# Reworking a minibinder against a putative BLUF domain protein

The target is a putative BLUF domain-containing protein from Octadecabacter arcticus.

Target sequence: MQRSHSTAYADISAADVYEIATRSSEANIENKITGALAFDGEKFCQCLEGKHESVQNLIETIQKDGRNSDLEVIAEKAITVRYFGDWSMLYVDGQGFSPVTDAMNF

Starting binder: DDDDGDDDGPLVRTAVIPRALEGGSPAEVLRRIFEAEYELAKNSPRPVPFPPNYAGLEPLFEAHPELRALAEAVERAVEEARRRQ

Predicted starting complex, target first:
Amino acid sequence: MQRSHSTAYADISAADVYEIATRSSEANIENKITGALAFDGEKFCQCLEGKHESVQNLIETIQKDGRNSDLEVIAEKAITVRYFGDWSMLYVDGQGFSPVTDAMNF
Amino acid sequence: DDDDGDDDGPLVRTAVIPRALEGGSPAEVLRRIFEAEYELAKNSPRPVPFPPNYAGLEPLFEAHPELRALAEAVERAVEEARRRQ
């Protein structure tokens, strides 16, 4: 987690999610989390792929970190193959959340 | 094809929106991410990423010239990594 000292109230950001997912992938290949990041001009949206336990642990870590930390889960689906392969990546479109909506097949 | 998908077991794909509360800024978040991407592109055999699309970032780049410079450095590092494949 980051260097923020009075952290519990305002610090969860897309960068924190990205860093935690990257650390999970590096710590154990079975905990590998891949995905994408989208930005719509105001907000970030992220898509996370991995074993259910690994993704759940990431989400719980973030949600327990602060009482103001709202990580809104907007969709979840079971899959058999990764859409993003072995990478976790910034994708900035400016037009909306299309890499995430494409992966979720809305 | 035979080997790729079998080592992961049951998987999920989850879409989330991290809340950037009033103290955060998109420029600061992007700087952290660009720095991490730069290090990954230079130091690891990472896969080819999706092509970046920075069209929506032009106002931020105008306000934060160092962010533009960092994004350009990331683009160069990613291109070099793709050539190694």

All structures and binding effects here are computational predictions, and none is a measurement.

## Round 1: P51R

The binder's loop residue P51 has no consistent contact with the target. Replacing it with arginine is expected to weaken binding relative to the starting design, which remains the template (the best design so far). The variant cannot be placed reliably on the target. Proline's rigidity may help shape this loop, but there are no contacts to confirm that.

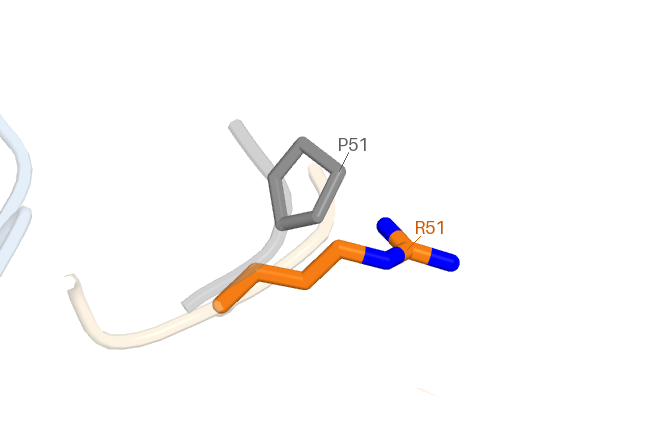
P51R laid onto the earlier pose, with the old side chain gray and the new one orange; target residues, blue in the close-ups, are too distant to appear here. Here and below, any dashes link polar atoms that lie close in one sampled model; the text counts only contacts that most of the models share.

## Round 2: L11M

L11, in the binder's first strand, rests against target G50, K51 and I79. If L11M goes ahead, the template is predicted to be matched as a binder, so leucine stays. Methionine trades target K51 for T80 and R82 and keeps the backbone hydrogen bond to I79. Either hydrophobic side chain seems adequate.

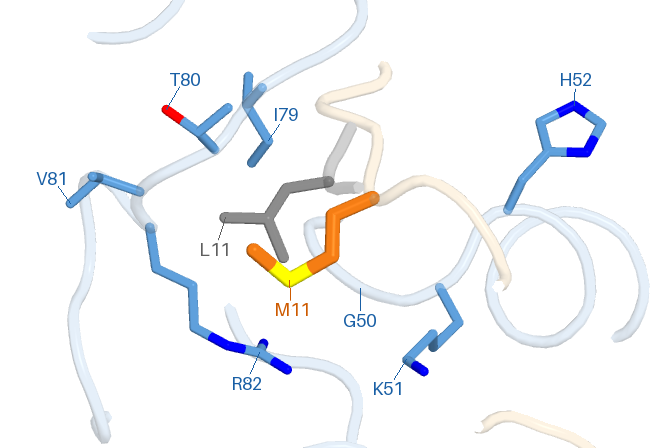
L11M with target G50, K51, I79, T80 and R82.

## Round 3: L57F

L57, in the binder's second helix, touches target F39 and V92. L57F vs. the template: equivalent in the model, and not kept. The pose shifts, and the ring adds target L37, F44, Y91 and D93, while binder F34 swaps target L90 for Y91. Why the broader contact brings no gain is unclear.

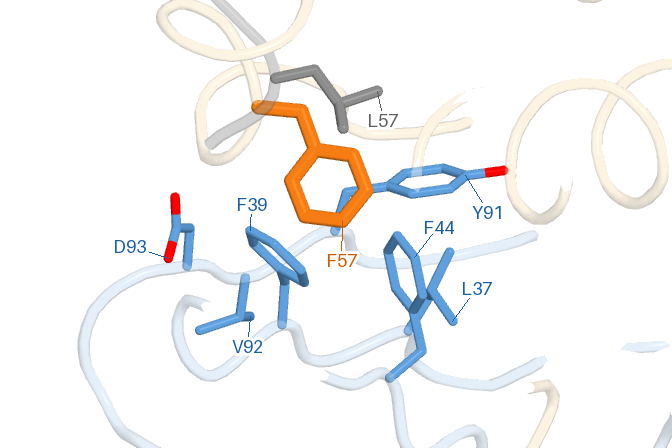
L57F with the old binder laid onto the new pose, showing target L37, F39, F44, Y91 and V92.

## Round 4: A20P

A20 ends the binder's first strand and makes no lasting target contact. A20P is expected to improve binding, and it joins the template. Proline makes no lasting contact either, but the pose shifts: binder L11, V16 and L57 gain target R82, I59 and F44, respectively, while L21 and F34 lose contacts. The benefit is probably indirect, through a more constrained backbone.

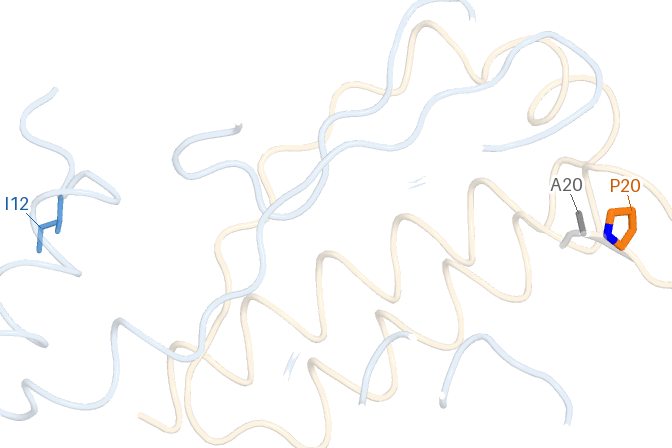
A20P with target I12.

## Round 5: R13Y and L57V

Binder R13, in the first strand, forms a salt bridge with target E49 and hydrogen bonds to the backbone of V81 and A103. Binder L57 lies against target F44 and Y91. With both replacements made, the template is predicted to be the better binder, and it stands.

Tyrosine loses those side-chain bonds, valine reaches only target F39, and the pose moves. Either replacement could be responsible.

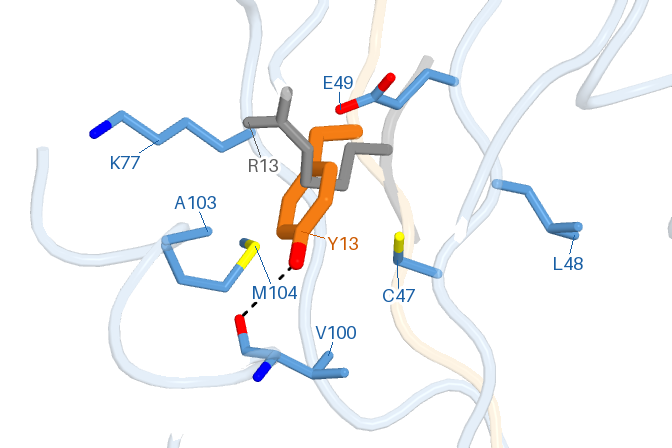
R13Y with target C47, E49, K77, A103 and M104.

## Round 6: A15E and L57F

A15, midway along the binder's first strand, touches target I74 and M104, while binder L57 touches F44 and Y91. This pair vs. the template: computed to be equivalent, so neither is adopted.

Glutamate adds target C45 and V100, and phenylalanine again spreads across the aromatic patch. The cost of putting a charge among hydrophobic residues may offset the extra contact.

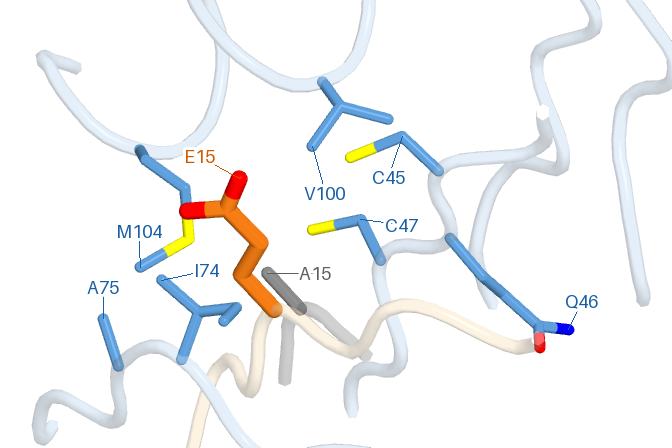
A15E with target C45, I74, A75, V100 and M104.

## Round 7: P18I and P49E

P18, in the binder's first strand, contacts target F44 and L71; the binder's loop residue P49 only grazes target S88. Together the replacements are expected to improve binding, and both are carried forward.

I18 keeps target L71 and gains a backbone hydrogen bond to F44, while E49 merely brushes target W87. Binder R19 gains a salt bridge to target D70, and L21 a backbone bond to N68. Unlike proline, isoleucine has a backbone NH, which plausibly extends the strand pairing, though neither replacement is tested alone.

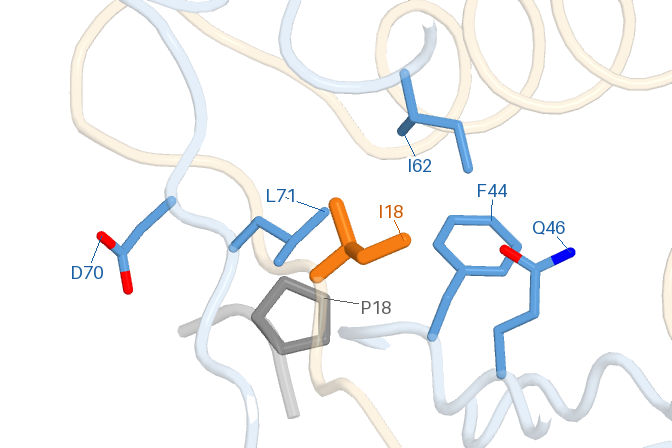
P18I with target F44, Q46, D70 and L71.

## Round 8: R13Y and R32W

Binder R13 still pairs with target E49. R32, in the binder's first helix, hydrogen bonds to target S69 and the backbone of I62. If these replacements go ahead, the template is predicted to remain the better binder, so they are dropped.

Y13 finds the backbone of target V100 but lacks the salt bridge. W32 lies along target D65, G66 and N68 without hydrogen bonding. Lost polar bonds at either site could explain the result.

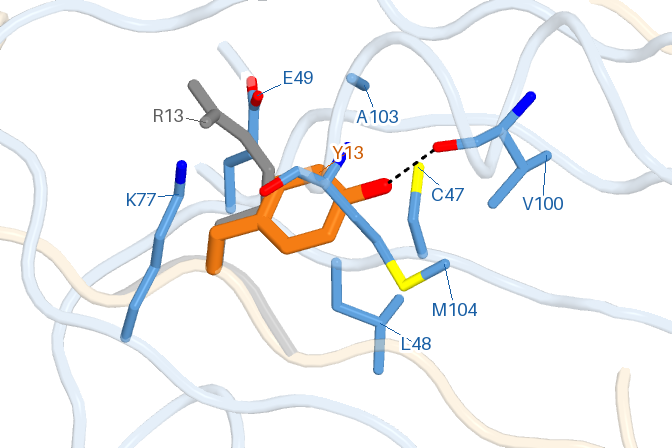
R13Y with target C47, E49, K77, V100 and A103.

## Round 9: A15L

Binder A15 offers just a methyl group to target I74 and M104. A15L vs. the template: equivalent by prediction, so alanine stays. Leucine also reaches target C45, C47 and T101, but binder R32 loses its hydrogen bonds. The site evidently has room, although filling it with leucine yields no net gain.

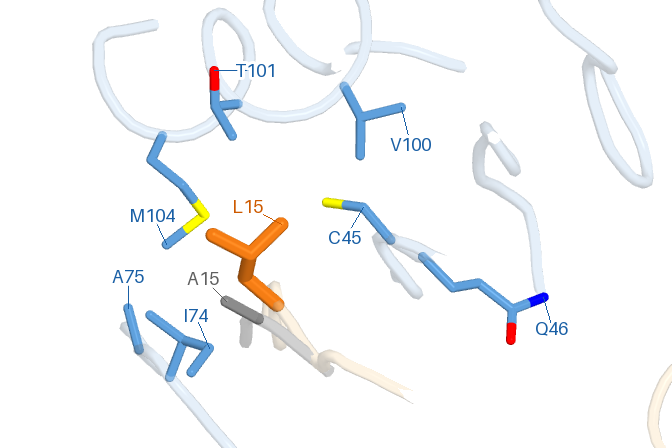
A15L with target C45, I74, T101 and M104.

## Round 10: T14W and A41V

T14, in the binder's first strand, touches target I59 and hydrogen bonds to E76. Binder A41, in the first helix, has no regular target contact. The pair is expected to leave binding as is and is set aside.

W14 keeps the hydrogen bonding and adds target H52, V55, Q56 and V73, while V41 stays out of contact. Bulk appears to be tolerated at position 14 without being rewarded.

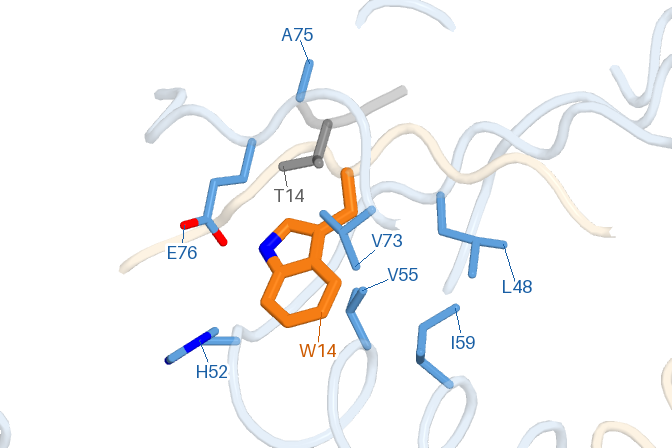
T14W with target H52, V55, I59, V73 and E76.

## Round 11: P10Y

P10, in the loop before the binder's first strand, skims target H52. With P10Y, the model has the template matched as a binder, so nothing changes. Tyrosine settles against target H52 and makes a backbone bond with it, but binder T14 loses its hydrogen bond to target E76. The two effects may cancel.

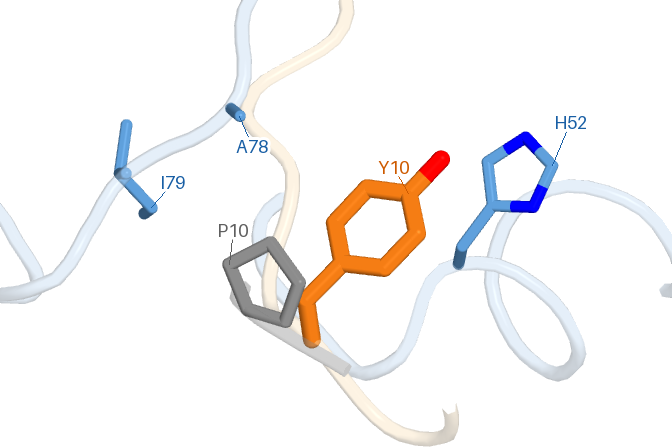
P10Y with target H52, A78 and I79.

## Round 12: P10R and R46E

Binder P10 has only its faint contact with target H52, and the binder's loop residue R46 has no persistent partner. This pair vs. the template: predicted stronger, and both are adopted.

R10 touches target A78, E46 comes just within reach of target N31 and K51, and binder L57 regains target F44. A negative charge may suit the vicinity of K51, but such sparse contacts neither explain the gain nor apportion it.

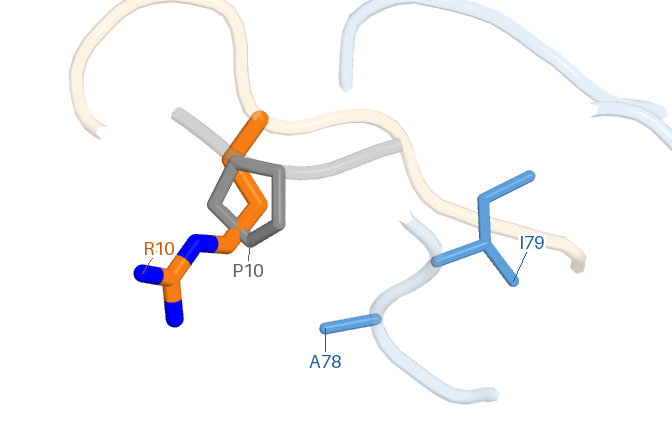
P10R with target A78 and I79.

## Round 13: R13F and N53P

Binder R13 holds its salt bridge to target E49. N53, in the binder's second strand, hydrogen bonds to the backbone of target G35, L37 and L90. The replacements are expected to leave binding as is and are not kept.

F13 loses arginine's side-chain bonds but retains the backbone bond to target K77. P53 keeps the bond to target L37 and touches W87. The salt bridge therefore seems dispensable here, unless P53 compensates for it.

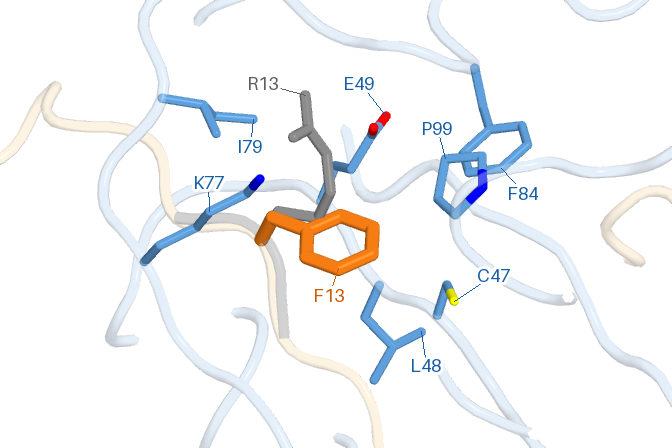
R13F with target C47, E49, K77 and I79.

## Round 14: I18P and E49P

These replacements reverse round 7. Binder I18 has a backbone bond to target F44, and binder E49 now has a salt bridge to target K32 and a backbone bond to I33. If the prolines return, the template is predicted to be the better binder, so it is retained.

All those bonds disappear, the pose shifts, and binder L21 leaves target N68. Proline's missing NH could matter at either position.

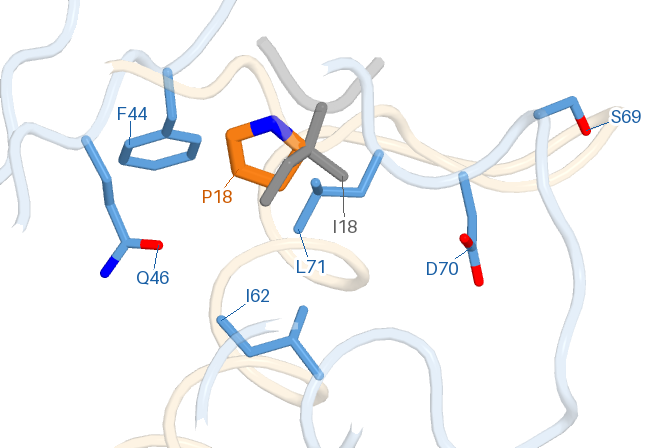
I18P with target F44, Q46, D70 and L71.

## Round 15: A15M and V16M

Binder A15 touches target I74 and M104, and its strand neighbor V16 touches Q46, I59, L71 and V73. The double replacement vs. the template: stronger in the model, and both methionines are kept.

M15 adds target C45, C47, V100 and T101, and M16 adds L48, with the backbone bonds intact. Binder E49 loses its salt bridge. Flexible hydrophobic chains probably fill the space on both faces of the strand. Since leucine at 15 makes similar contacts without a gain, M15 cannot simply take the credit.

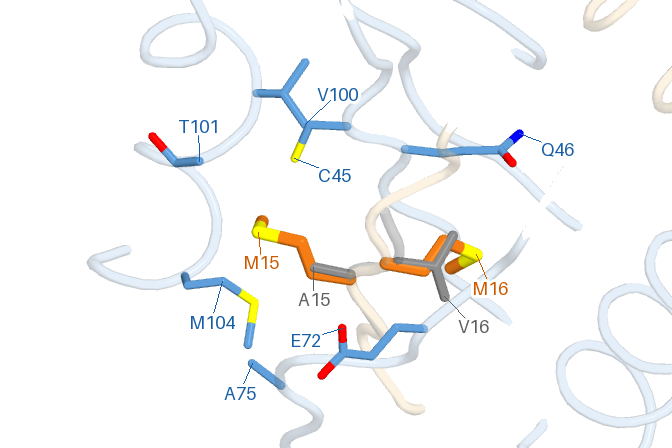
A15M and V16M with target C45, Q46, V100, T101 and M104.

## Round 16: I18V and R19L

Binder I18 touches target L71 and bonds to the backbone of F44. Binder R19 bonds to the backbone of target D70 and lies against the like-charged K43. These replacements are expected to weaken binding greatly and are discarded.

Both new residues keep those contacts, and the charge repulsion is gone. Elsewhere, binder L30 trades target L37 and M89 for F44. The contacts do not account for so large a drop.

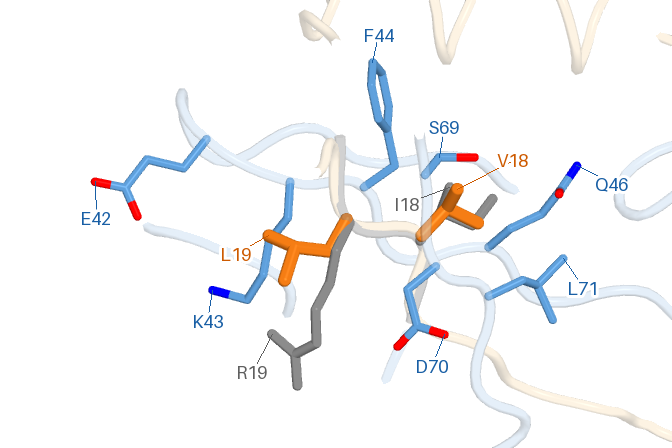
I18V and R19L with target K43, F44, D70 and L71.

## Round 17: M15Q and A55P

Binder M15 sits among target C45, C47, I74, V100, T101 and M104. A55, in the binder's second strand, has backbone bonds to target M89 and Y91. With both replaced, the template is predicted to be the better binder and stays in place.

Q15 keeps target I74 but leaves the rest of that pocket, bonding to the backbone of P99. P55 pairs with target F39 instead. Lost hydrophobic contact, altered strand pairing or both may be to blame.

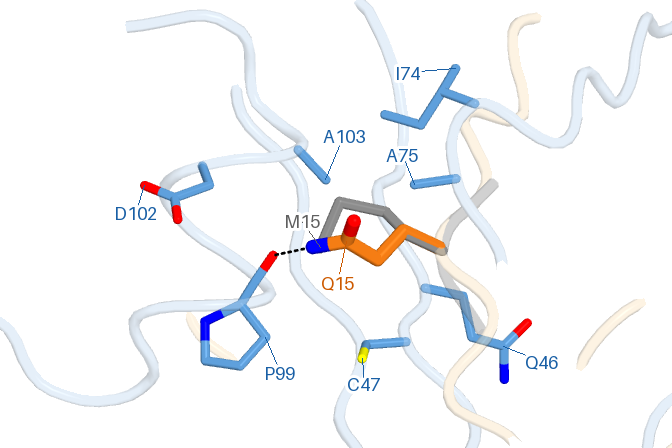
M15Q with target C47, I74, A75 and P99.

## Round 18: R32K and L57W

Binder R32 now touches target D65 and G66, hydrogen bonding to the backbone of D65, and binder L57 rests on target M89 and Y91. This pair vs. the template: predicted far weaker, and not adopted.

K32 keeps target D65 but loses G66. W57 gives up target Y91 for L37 and L90, while binder L30 loses L37 and M89. Tryptophan may crowd a site that tolerates phenylalanine in earlier templates, but the lysine could also contribute.

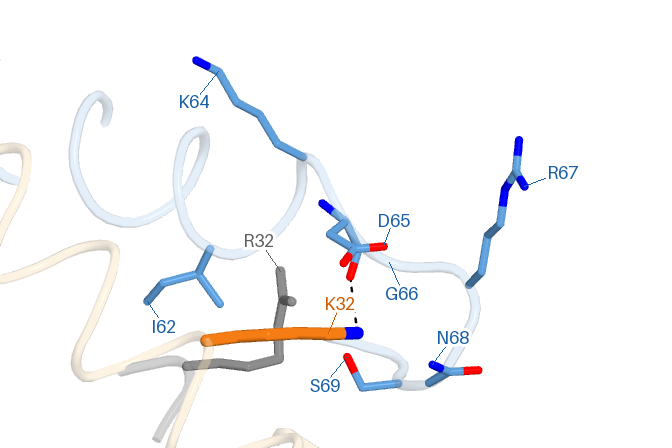
R32K with target D65, G66 and R67.

## The final design

The best design comes from round 15 and carries P10R, A15M, V16M, P18I, A20P, R46E and P49E. It is predicted to bind far better than the start, with a confidently modelled interface.

Final binder: DDDDGDDDGRLVRTMMIIRPLEGGSPAEVLRRIFEAEYELAKNSPEPVEFPPNYAGLEPLFEAHPELRALAEAVERAVEEARRRQ

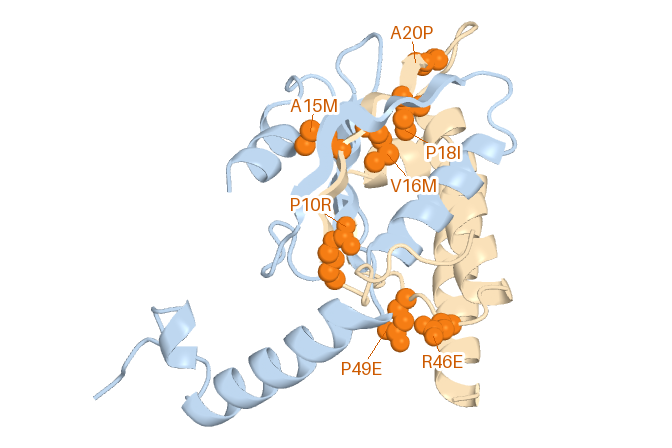
The final complex, with the target pale blue, the binder pale orange and the changed side chains as orange spheres.

## What this target wants

The predictions favor a binder whose first strand, positions 11 to 19, makes backbone bonds on one side to target F44, Q46, L48 and G50, and on the other from D70 to I79. Along it they favor hydrophobic side chains: leucine or methionine at 11, methionines together at 15 and 16, and isoleucine at 17 and 18, followed by proline at 20. Arginine at 13, facing target E49, is the safest choice, though phenylalanine is tolerated alongside N53P.

Beyond that strand, binder N53 and A55 pair with target S88, M89 and Y91, and leucines at 30, 57 and 60 cover nearby hydrophobic surface. The favored loops carry R10, E46, E49 and P51.

The predictions argue against P51R and against restoring prolines at 18 and 49. They also disfavor both pairs containing R13Y, M15Q with A55P, and especially I18V with R19L and R32K with L57W, although individual blame is unresolved. Extra bulk at 14, 15 or 57 is not enough to improve predicted binding.